User: A leucine on one of the target's loops offers an oily side chain right beside a charged arginine. The target is a DUF411 domain-containing protein from Burkholderiales, possibly just one domain of it, and the binder is a 67-residue minibinder.

Target: MLRVGRAMAAGGVAWGLGAWPGWVGAQQRPQVEIWKGPSCECCHDWMAHLRRHGLDIGPVHDEGNTEARQRLGIPLRLGSCHTGWVMGYALEGHVPAEDVWRLLRERPDAAGLAVPGMPVGSPGMDGAAYQGRRDPFAVLLVDRQGRTRVWRQVG

Starting binder: DLDNFEFDSDNPNVVLTDWNMLKGYYLKHGANSKKGKKRFKRQKKKFKKKIKTFDKEDQEILRSHIQ

Structure prediction before any mutation:
Amino acid sequence: MLRVGRAMAAGGVAWGLGAWPGWVGAQQRPQVEIWKGPSCECCHDWMAHLRRHGLDIGPVHDEGNTEARQRLGIPLRLGSCHTGWVMGYALEGHVPAEDVWRLLRERPDAAGLAVPGMPVGSPGMDGAAYQGRRDPFAVLLVDRQGRTRVWRQVG
Amino acid sequence: DLDNFEFDSDNPNVVLTDWNMLKGYYLKHGANSKKGKKRFKRQKKKFKKKIKTFDKEDQEILRSHIQ
Repeated sequence: MLRVGRAMAAGGVAWGLGAWPGWVGAQQRPQVEIWKGPSCECCHDWMAHLRRHGLDIGPVHDEGNTEARQRLGIPLRLGSCHTGWVMGYALEGHVPAEDVWRLLRERPDAAGLAVPGMPVGSPGMDGAAYQGRRDPFAVLLVDRQGRTRVWRQVG
Repeated sequence: DLDNFEFDSDNPNVVLTDWNMLKGYYLKHGANSKKGKKRFKRQKKKFKKKIKTFDKEDQEILRSHIQ
């Protein structure tokens, strides 16, 4: 029985499935590099949101995001308290992880995504401290010339 | 220091970065207290005064971030 064919039914299938899904998942775990102010609590809350949704945090620079925003092609009008970089795309502000994943699947020819300011109810601007307040906001796709279109309307 | 913060830069990108940091702190910690509301009102007045030192295009952009 163990000598032929049936050994893969015992534990190999479970370990094989774990190895295959885990192997693929580990190779697909994107790293988000972060620029933020040194005491930015909403930035930390956003990073925790990303971690909960399968995105890893790469290097964190806590000297502010002014230089990174400009260098990565996000115009001033779209500015927020932090800037991220993932797989060739800028992430300005409290971009939901689901929109990051869609960005990485669709891979548009663009600079990245932006959520201007810090809308209450966006990831990292939510929870008990905000007492259930939820303002509508847009996730914007930013082209290489700094022009925008609505990627997804939230609320 | 939140009570003594000043908008000293002539670079509108730095000024916006600083404003977003102050607003983020206010929205999380200050919005439900009299002291926090008063502090933010002072910070907002300073921001509005600083906005007027920039050209019209930058003023329009920065004003859109007040709320």

How do they meet?

Expert: That leucine, the target's Leu76, lies against the binder's first and third helices. The first helix also reaches the target's Met118 and its acidic Glu41 and Asp45. Structures and outcomes here are all computed, with no experiment to confirm them. Each trial is compared with the incumbent, the best design so far.

User: Would His65Tyr make the binder better?

Expert: Probably not; it looks worse. On the binder's third helix, His65 hydrogen-bonds to the target's Arg77 backbone and rests against Gly79. Tyrosine bonds to both backbones and reaches the target's Gly117, while the binder's Thr17 gains a bond to the target's Asn65. These added contacts do not explain the decline. Histidine stays.

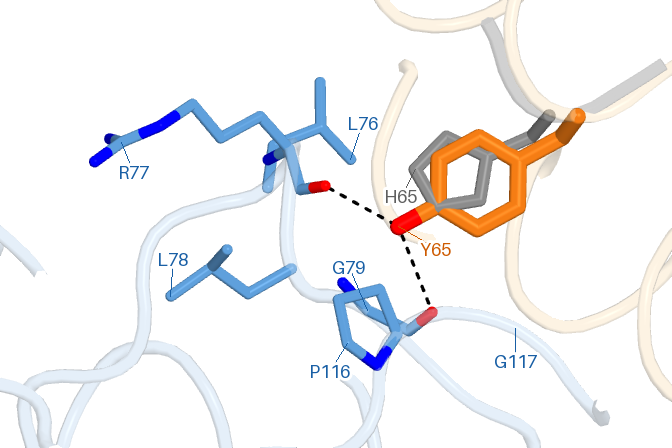
His65Tyr near the target's Arg77, Gly79 and Gly117, with the old side chain gray, the new one orange and target residues blue. Each close-up shows one of several predicted models, with close polar atoms joined by dashes; the description keeps to bonds found in a majority of the models.

User: With Ala31Pro, would the complex be more or less stable?

Expert: More stable, by prediction. Ala31, in a binder loop, has no lasting target contact, and proline only grazes the target's Arg133. Its ring restricts the backbone, so it may help by steadying the loop. Pro31 joins the incumbent.

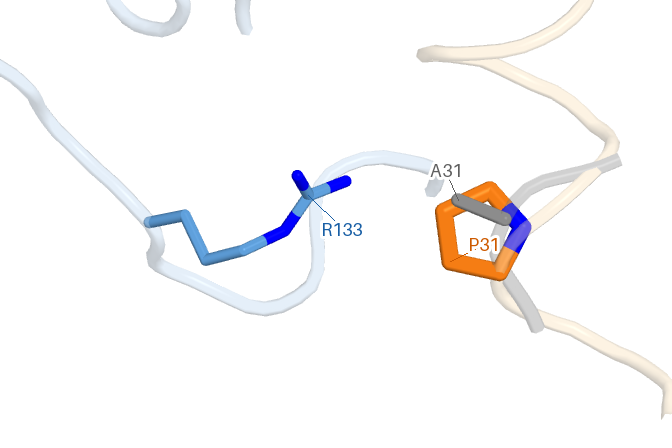
Ala31Pro beside the target's Arg133.

User: Do Asn13Leu, Tyr25Val and Asn32Trp together impair binding?

Expert: Yes, predicted binding is severely impaired, and the binder cannot be placed reliably. In the incumbent, first-helix Asn13 lies against the target's Thr66, Gln70 and Leu76, Tyr25 has no steady partner, and loop residue Asn32 hydrogen-bonds to the target's Gln131. No single substitution can be blamed, and all are dropped.

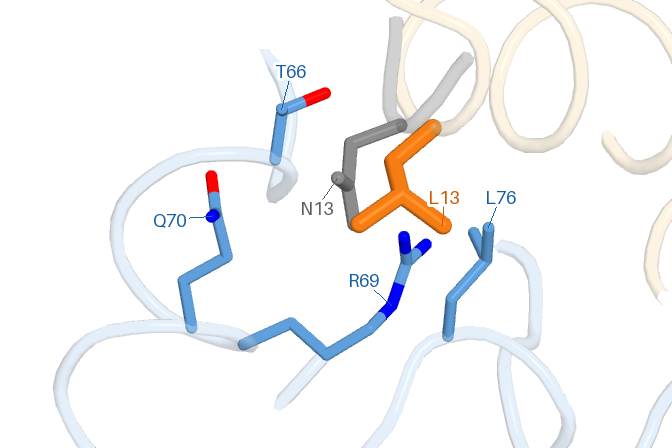
Asn13Leu, overlaid on the earlier pose, near the target's Thr66, Gln70 and Leu76.

User: Would Asn32Glu improve the binder?

Expert: Probably not; it looks worse. Glutamate merely brushes the target's Gln131, where asparagine makes a hydrogen bond, and the binder's Leu27 loses a backbone bond to the target's Arg133. The shorter, neutral amide seems to fit this loop better, and it stays.

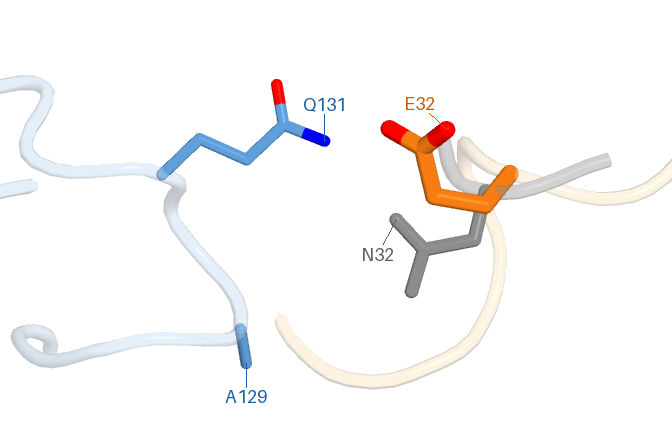
Asn32Glu near the target's Ala129 and Gln131.

User: If Gly24Leu, Asn32Leu and His65Asn went in together, how would stability change?

Expert: The complex is expected to be far less stable, with no trustworthy arrangement. First-helix Gly24 sits close to the target's Cys42 and Met118, where leucine may lack room. The other substitutions replace residues that hydrogen-bond to the target's Gln131 and Arg77. Their effects cannot be separated, and none is kept.

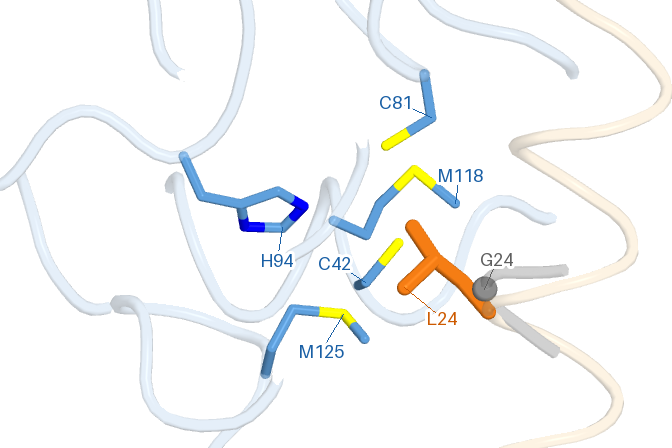
Gly24Leu, overlaid on the earlier pose, near the target's Cys42 and Met118.

User: Does Leu16Arg impair binding?

Expert: Yes, heavily, in the prediction. Leu16, on the first helix, nestles against the target's Leu76 and Gly79, whereas the arginine variant finds no dependable placement. A long, charged side chain probably suits this nonpolar spot poorly, especially with the target's Arg69 and Arg77 nearby. Leucine stays.

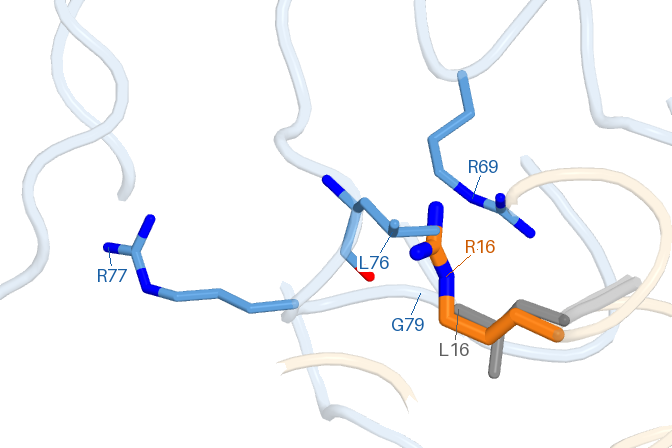
Leu16Arg, overlaid on the earlier pose, among the target's Arg69, Leu76, Arg77 and Gly79.

User: Would Lys28Tyr make the binder better?

Expert: Probably not; it looks unchanged. First-helix Lys28 forms salt bridges with the target's Glu41 and Asp45 and touches Ala129 and Tyr130. Tyrosine instead lies against Glu41, Cys42 and Asp45, hydrogen-bonding to the last. The binder's Leu27 also loses contact with the target's Val120 and Arg133. Gains and losses apparently cancel, and lysine remains.

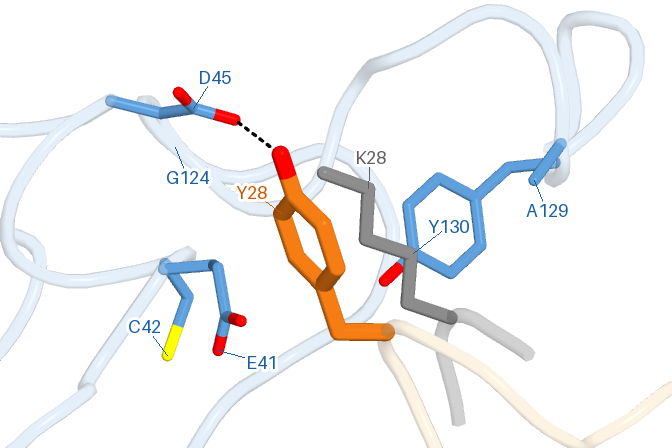
Lys28Tyr near the target's Glu41, Cys42, Asp45 and Tyr130.

User: Would Leu27Phe leave the complex more or less stable?

Expert: Much less stable, as modelled, with no convincing binding position. Leu27, on the first helix, fits against the target's Val120 and Met125, and its backbone bonds to Arg133. Phenylalanine is also nonpolar, so its larger, rigid shape is the likely problem. Leucine is retained.

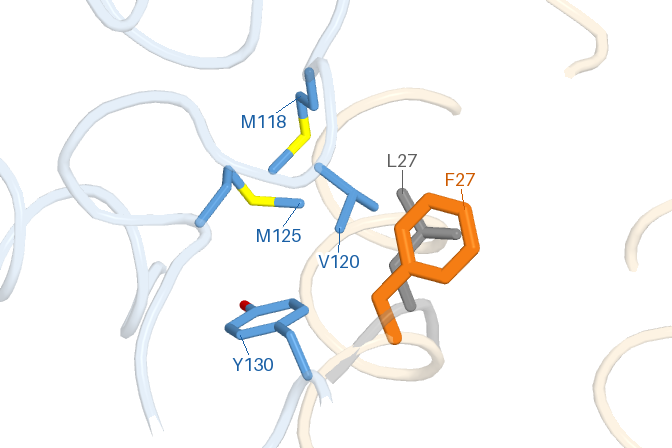
Leu27Phe near the target's Met118, Val120 and Met125.

User: Does His65Phe impair binding?

Expert: No, it improves predicted binding. The hydrogen bond to the target's Arg77 backbone goes, and the ring lies against Arg77, Gly79 and Gly117. Glycines leave the backbone exposed, which may suit a flat, nonpolar ring. Tyrosine's poorer showing suggests that a hydroxyl is unwelcome here. Phe65 enters the incumbent.

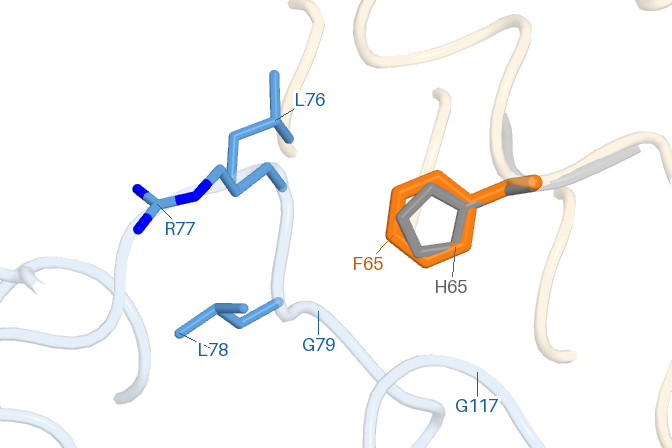
His65Phe near the target's Arg77, Gly79 and Gly117.

User: Would Gln43Trp make a better binder?

Expert: Probably not; it looks about the same. This second-helix position makes no steady target contact with either side chain, so the large ring has nothing to grip. The binder's Lys28 gains some contact with the target's Glu41, without evident benefit. Glutamine stays.

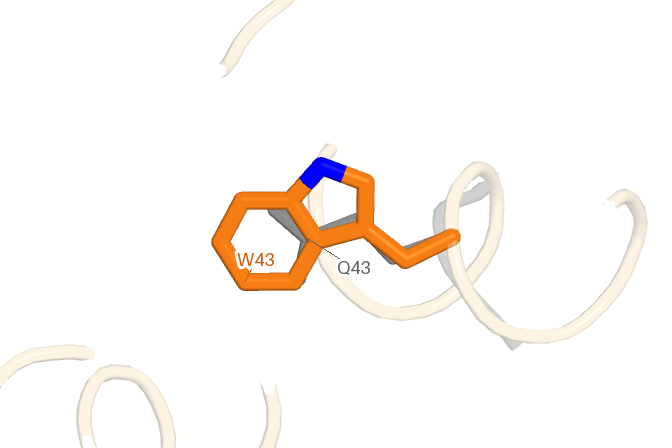
Gln43Trp, with no target residue close enough to be drawn.

User: With Asp58Arg, is the complex more or less stable?

Expert: Far less stable, by prediction, and the binder's position becomes uncertain. Third-helix Asp58 only skims the target's Leu76, too little contact to explain this. Reversing the charge near the target's arginines might cause repulsion, or it might disturb the binder itself. Aspartate stays.

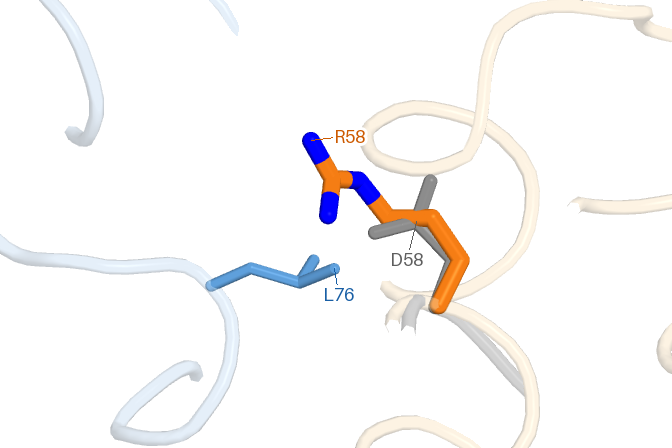
Asp58Arg, overlaid on the earlier pose, beside the target's Leu76.

User: Does Phe65Met impair binding?

Expert: Yes, predicted binding drops sharply. Methionine still touches the target's Arg77 and Gly79 but loses Gly117. A flexible chain presumably covers this surface less well than a flat ring, so being nonpolar seems insufficient. Phenylalanine remains.

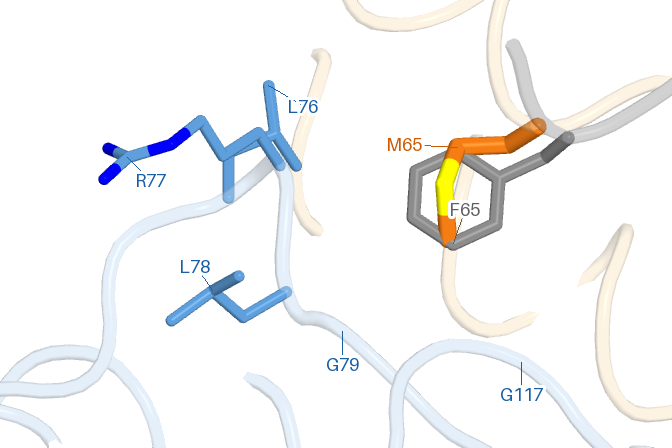
Phe65Met near the target's Arg77, Gly79 and Gly117.

User: Would Phe5Tyr, Asn13Glu and Met21Glu together make the binder better?

Expert: Probably, yes. Loop position 5 stays clear of the target. On the first helix, Glu13 keeps asparagine's contacts with the target's Gln70 and Leu76, adding Thr66 and a salt bridge to Arg69. Glu21 touches the target's Cys40, as methionine does, and adds a hydrogen bond to the Gly37 backbone. The salt bridge is a plausible contributor, but this trial cannot divide the credit. All three are carried forward.

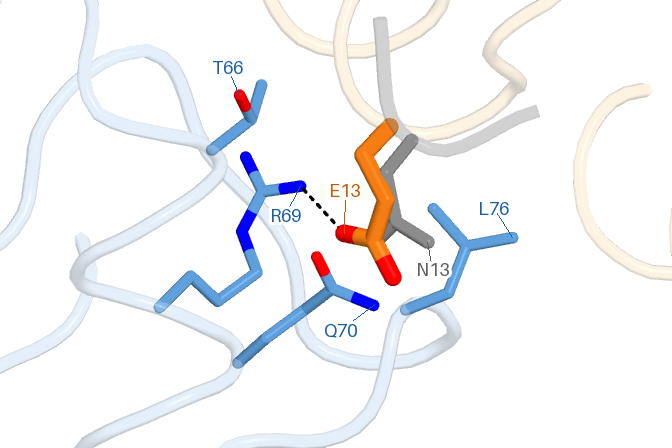
Asn13Glu among the target's Thr66, Arg69, Gln70 and Leu76.

User: Would Glu13Trp make the complex more or less stable?

Expert: Much less stable, in the prediction, with no reliable docking. Tryptophan cannot replace glutamate's salt bridge to the target's Arg69, and its bulk may crowd Thr66, Gln70 and Leu76. Glutamate stays.

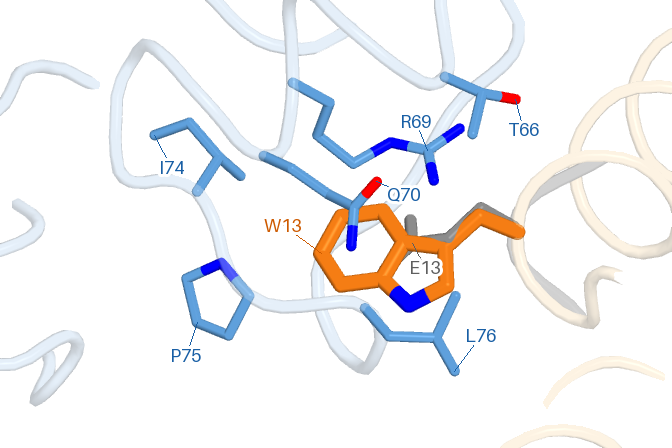
Glu13Trp near the target's Thr66, Arg69, Gln70 and Leu76.

User: Does Thr17Ser impair binding?

Expert: Yes, modelled binding is weaker. At this first-helix position, serine keeps the hydrogen bonds to the target's Asn65 and Arg69 but loses contact with Cys81. New backbone hydrogen bonds involving the binder's Glu13 and Glu21 do not compensate. Threonine's methyl group appears to fill useful space, so threonine stays.

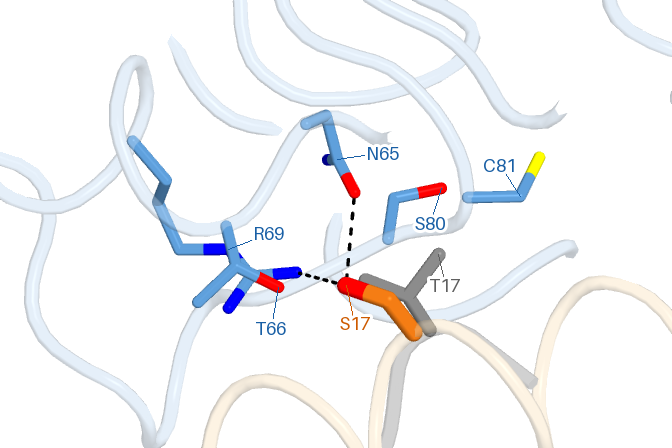
Thr17Ser near the target's Asn65, Arg69 and Cys81.

User: Would Leu27Ile improve the binder?

Expert: Probably not; it looks far worse. Isoleucine keeps the target's Met125 but trades Val120 for Tyr130. It matches leucine in size yet branches closer to the backbone. Together with the phenylalanine result, this suggests a patch that is particular about shape. Leucine stays.

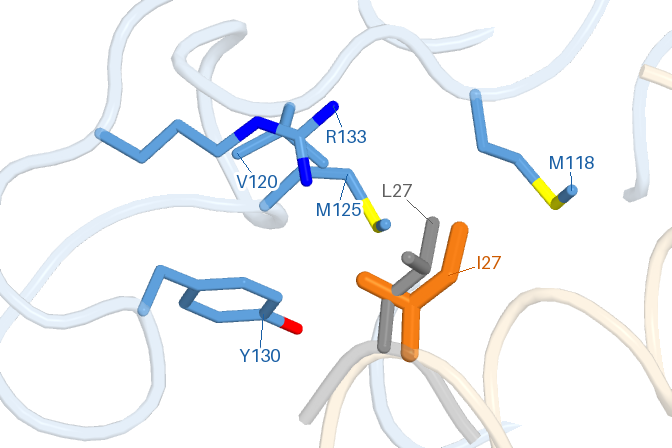
Leu27Ile near the target's Val120, Met125 and Tyr130.

User: With Glu21Met, would the complex be more or less stable?

Expert: About equally stable, as computed. Restoring methionine removes the hydrogen bond to the target's Gly37 backbone and preserves the Cys40 contact. That bond seems dispensable, so the earlier joint gain more likely comes from the binder's Glu13, Tyr5 or both. The incumbent keeps Glu21.

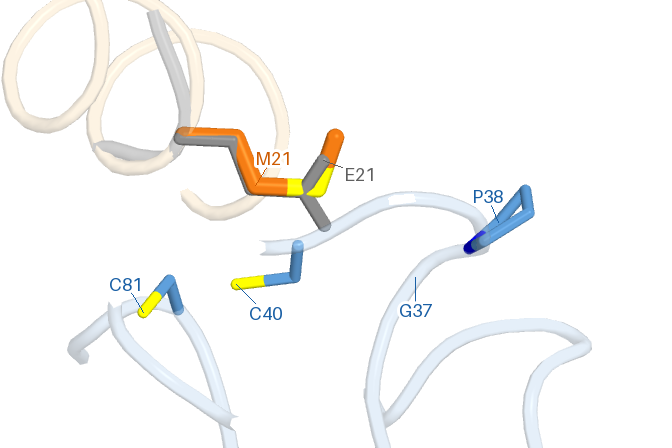
Glu21Met near the target's Gly37 and Cys40.

User: Does Asn20Asp impair binding?

Expert: Yes, predicted binding suffers badly. At this first-helix position, aspartate still meets the target's Ser80, Cys81 and Met118 but loses the hydrogen bond to the Gly79 backbone. Despite its similar shape, it lacks asparagine's hydrogen-bond donor and probably brings a charge into a sheltered spot. Asparagine stays.

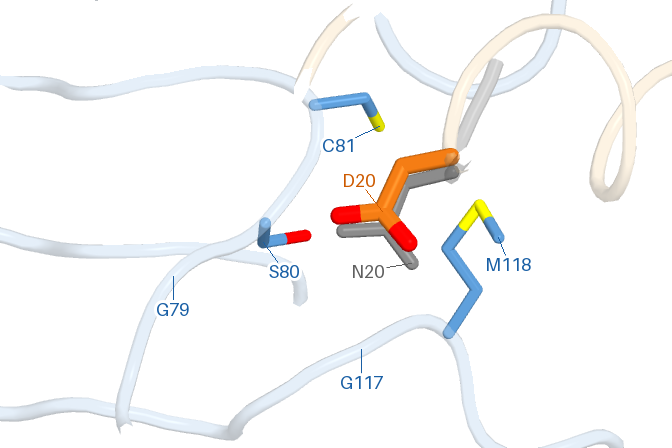
Asn20Asp among the target's Gly79, Ser80, Cys81 and Met118.

User: Would Pro12Tyr make the binder better?

Expert: Probably not; it looks much worse, and no credible complex emerges. Pro12 has only glancing contact with the target's Leu76, which hardly explains the loss. Proline may help set the start of the first helix, or tyrosine may be too bulky. Proline stays.

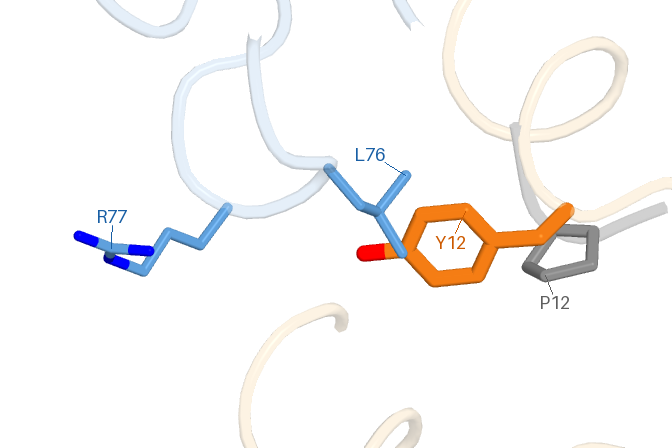
Pro12Tyr, overlaid on the earlier pose, near the target's Leu76 and Arg77.

User: Which design comes out best overall?

Expert: The one carrying Phe5Tyr, Asn13Glu, Met21Glu, Ala31Pro and His65Phe. It is predicted to be far better than the start, with a confidently modelled interface.

Final binder: DLDNYEFDSDNPEVVLTDWNELKGYYLKHGPNSKKGKKRFKRQKKKFKKKIKTFDKEDQEILRSFIQ

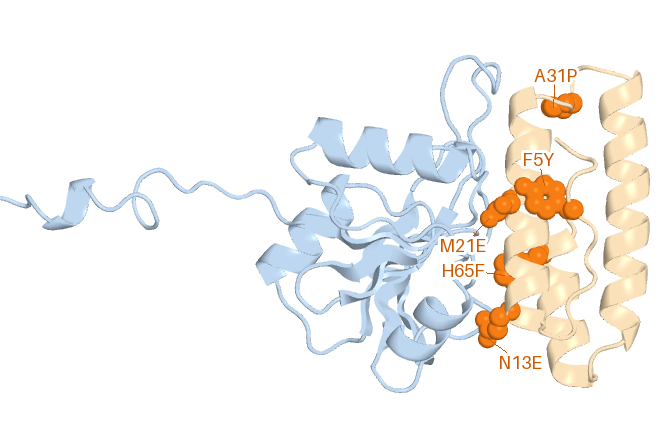
The whole final complex, with the target pale blue, the binder pale orange and side chains that differ from the start as orange spheres.

User: What does this target want from a binder?

Expert: The predictions favor closely fitting nonpolar side chains: leucine at binder position 16 against the target's Leu76, leucine at 27 against Val120 and Met125, and phenylalanine at 65 over Gly79 and Gly117. The binder's Ile61 also covers the target's Leu76 and Arg77, though it is untested.

Among polar contacts, they favor the binder's Asn20 bonding to the target's Gly79 backbone, Thr17 with both hydroxyl and methyl, and Glu13 facing the target's Arg69. Toward the target's Glu41 and Asp45, lysine and tyrosine serve about equally at binder position 28, and position 21 accepts glutamate or methionine. The binder's loop does better with Pro31 and with Asn32 kept.

The predictions disfavor arginine at binder positions 16 and 58, aspartate at 20, bulky rings at 12, 13 and 27, and even close substitutes such as isoleucine at 27 or tyrosine at 65. Here, shape and the placement of polar groups appear to matter more than added contacts.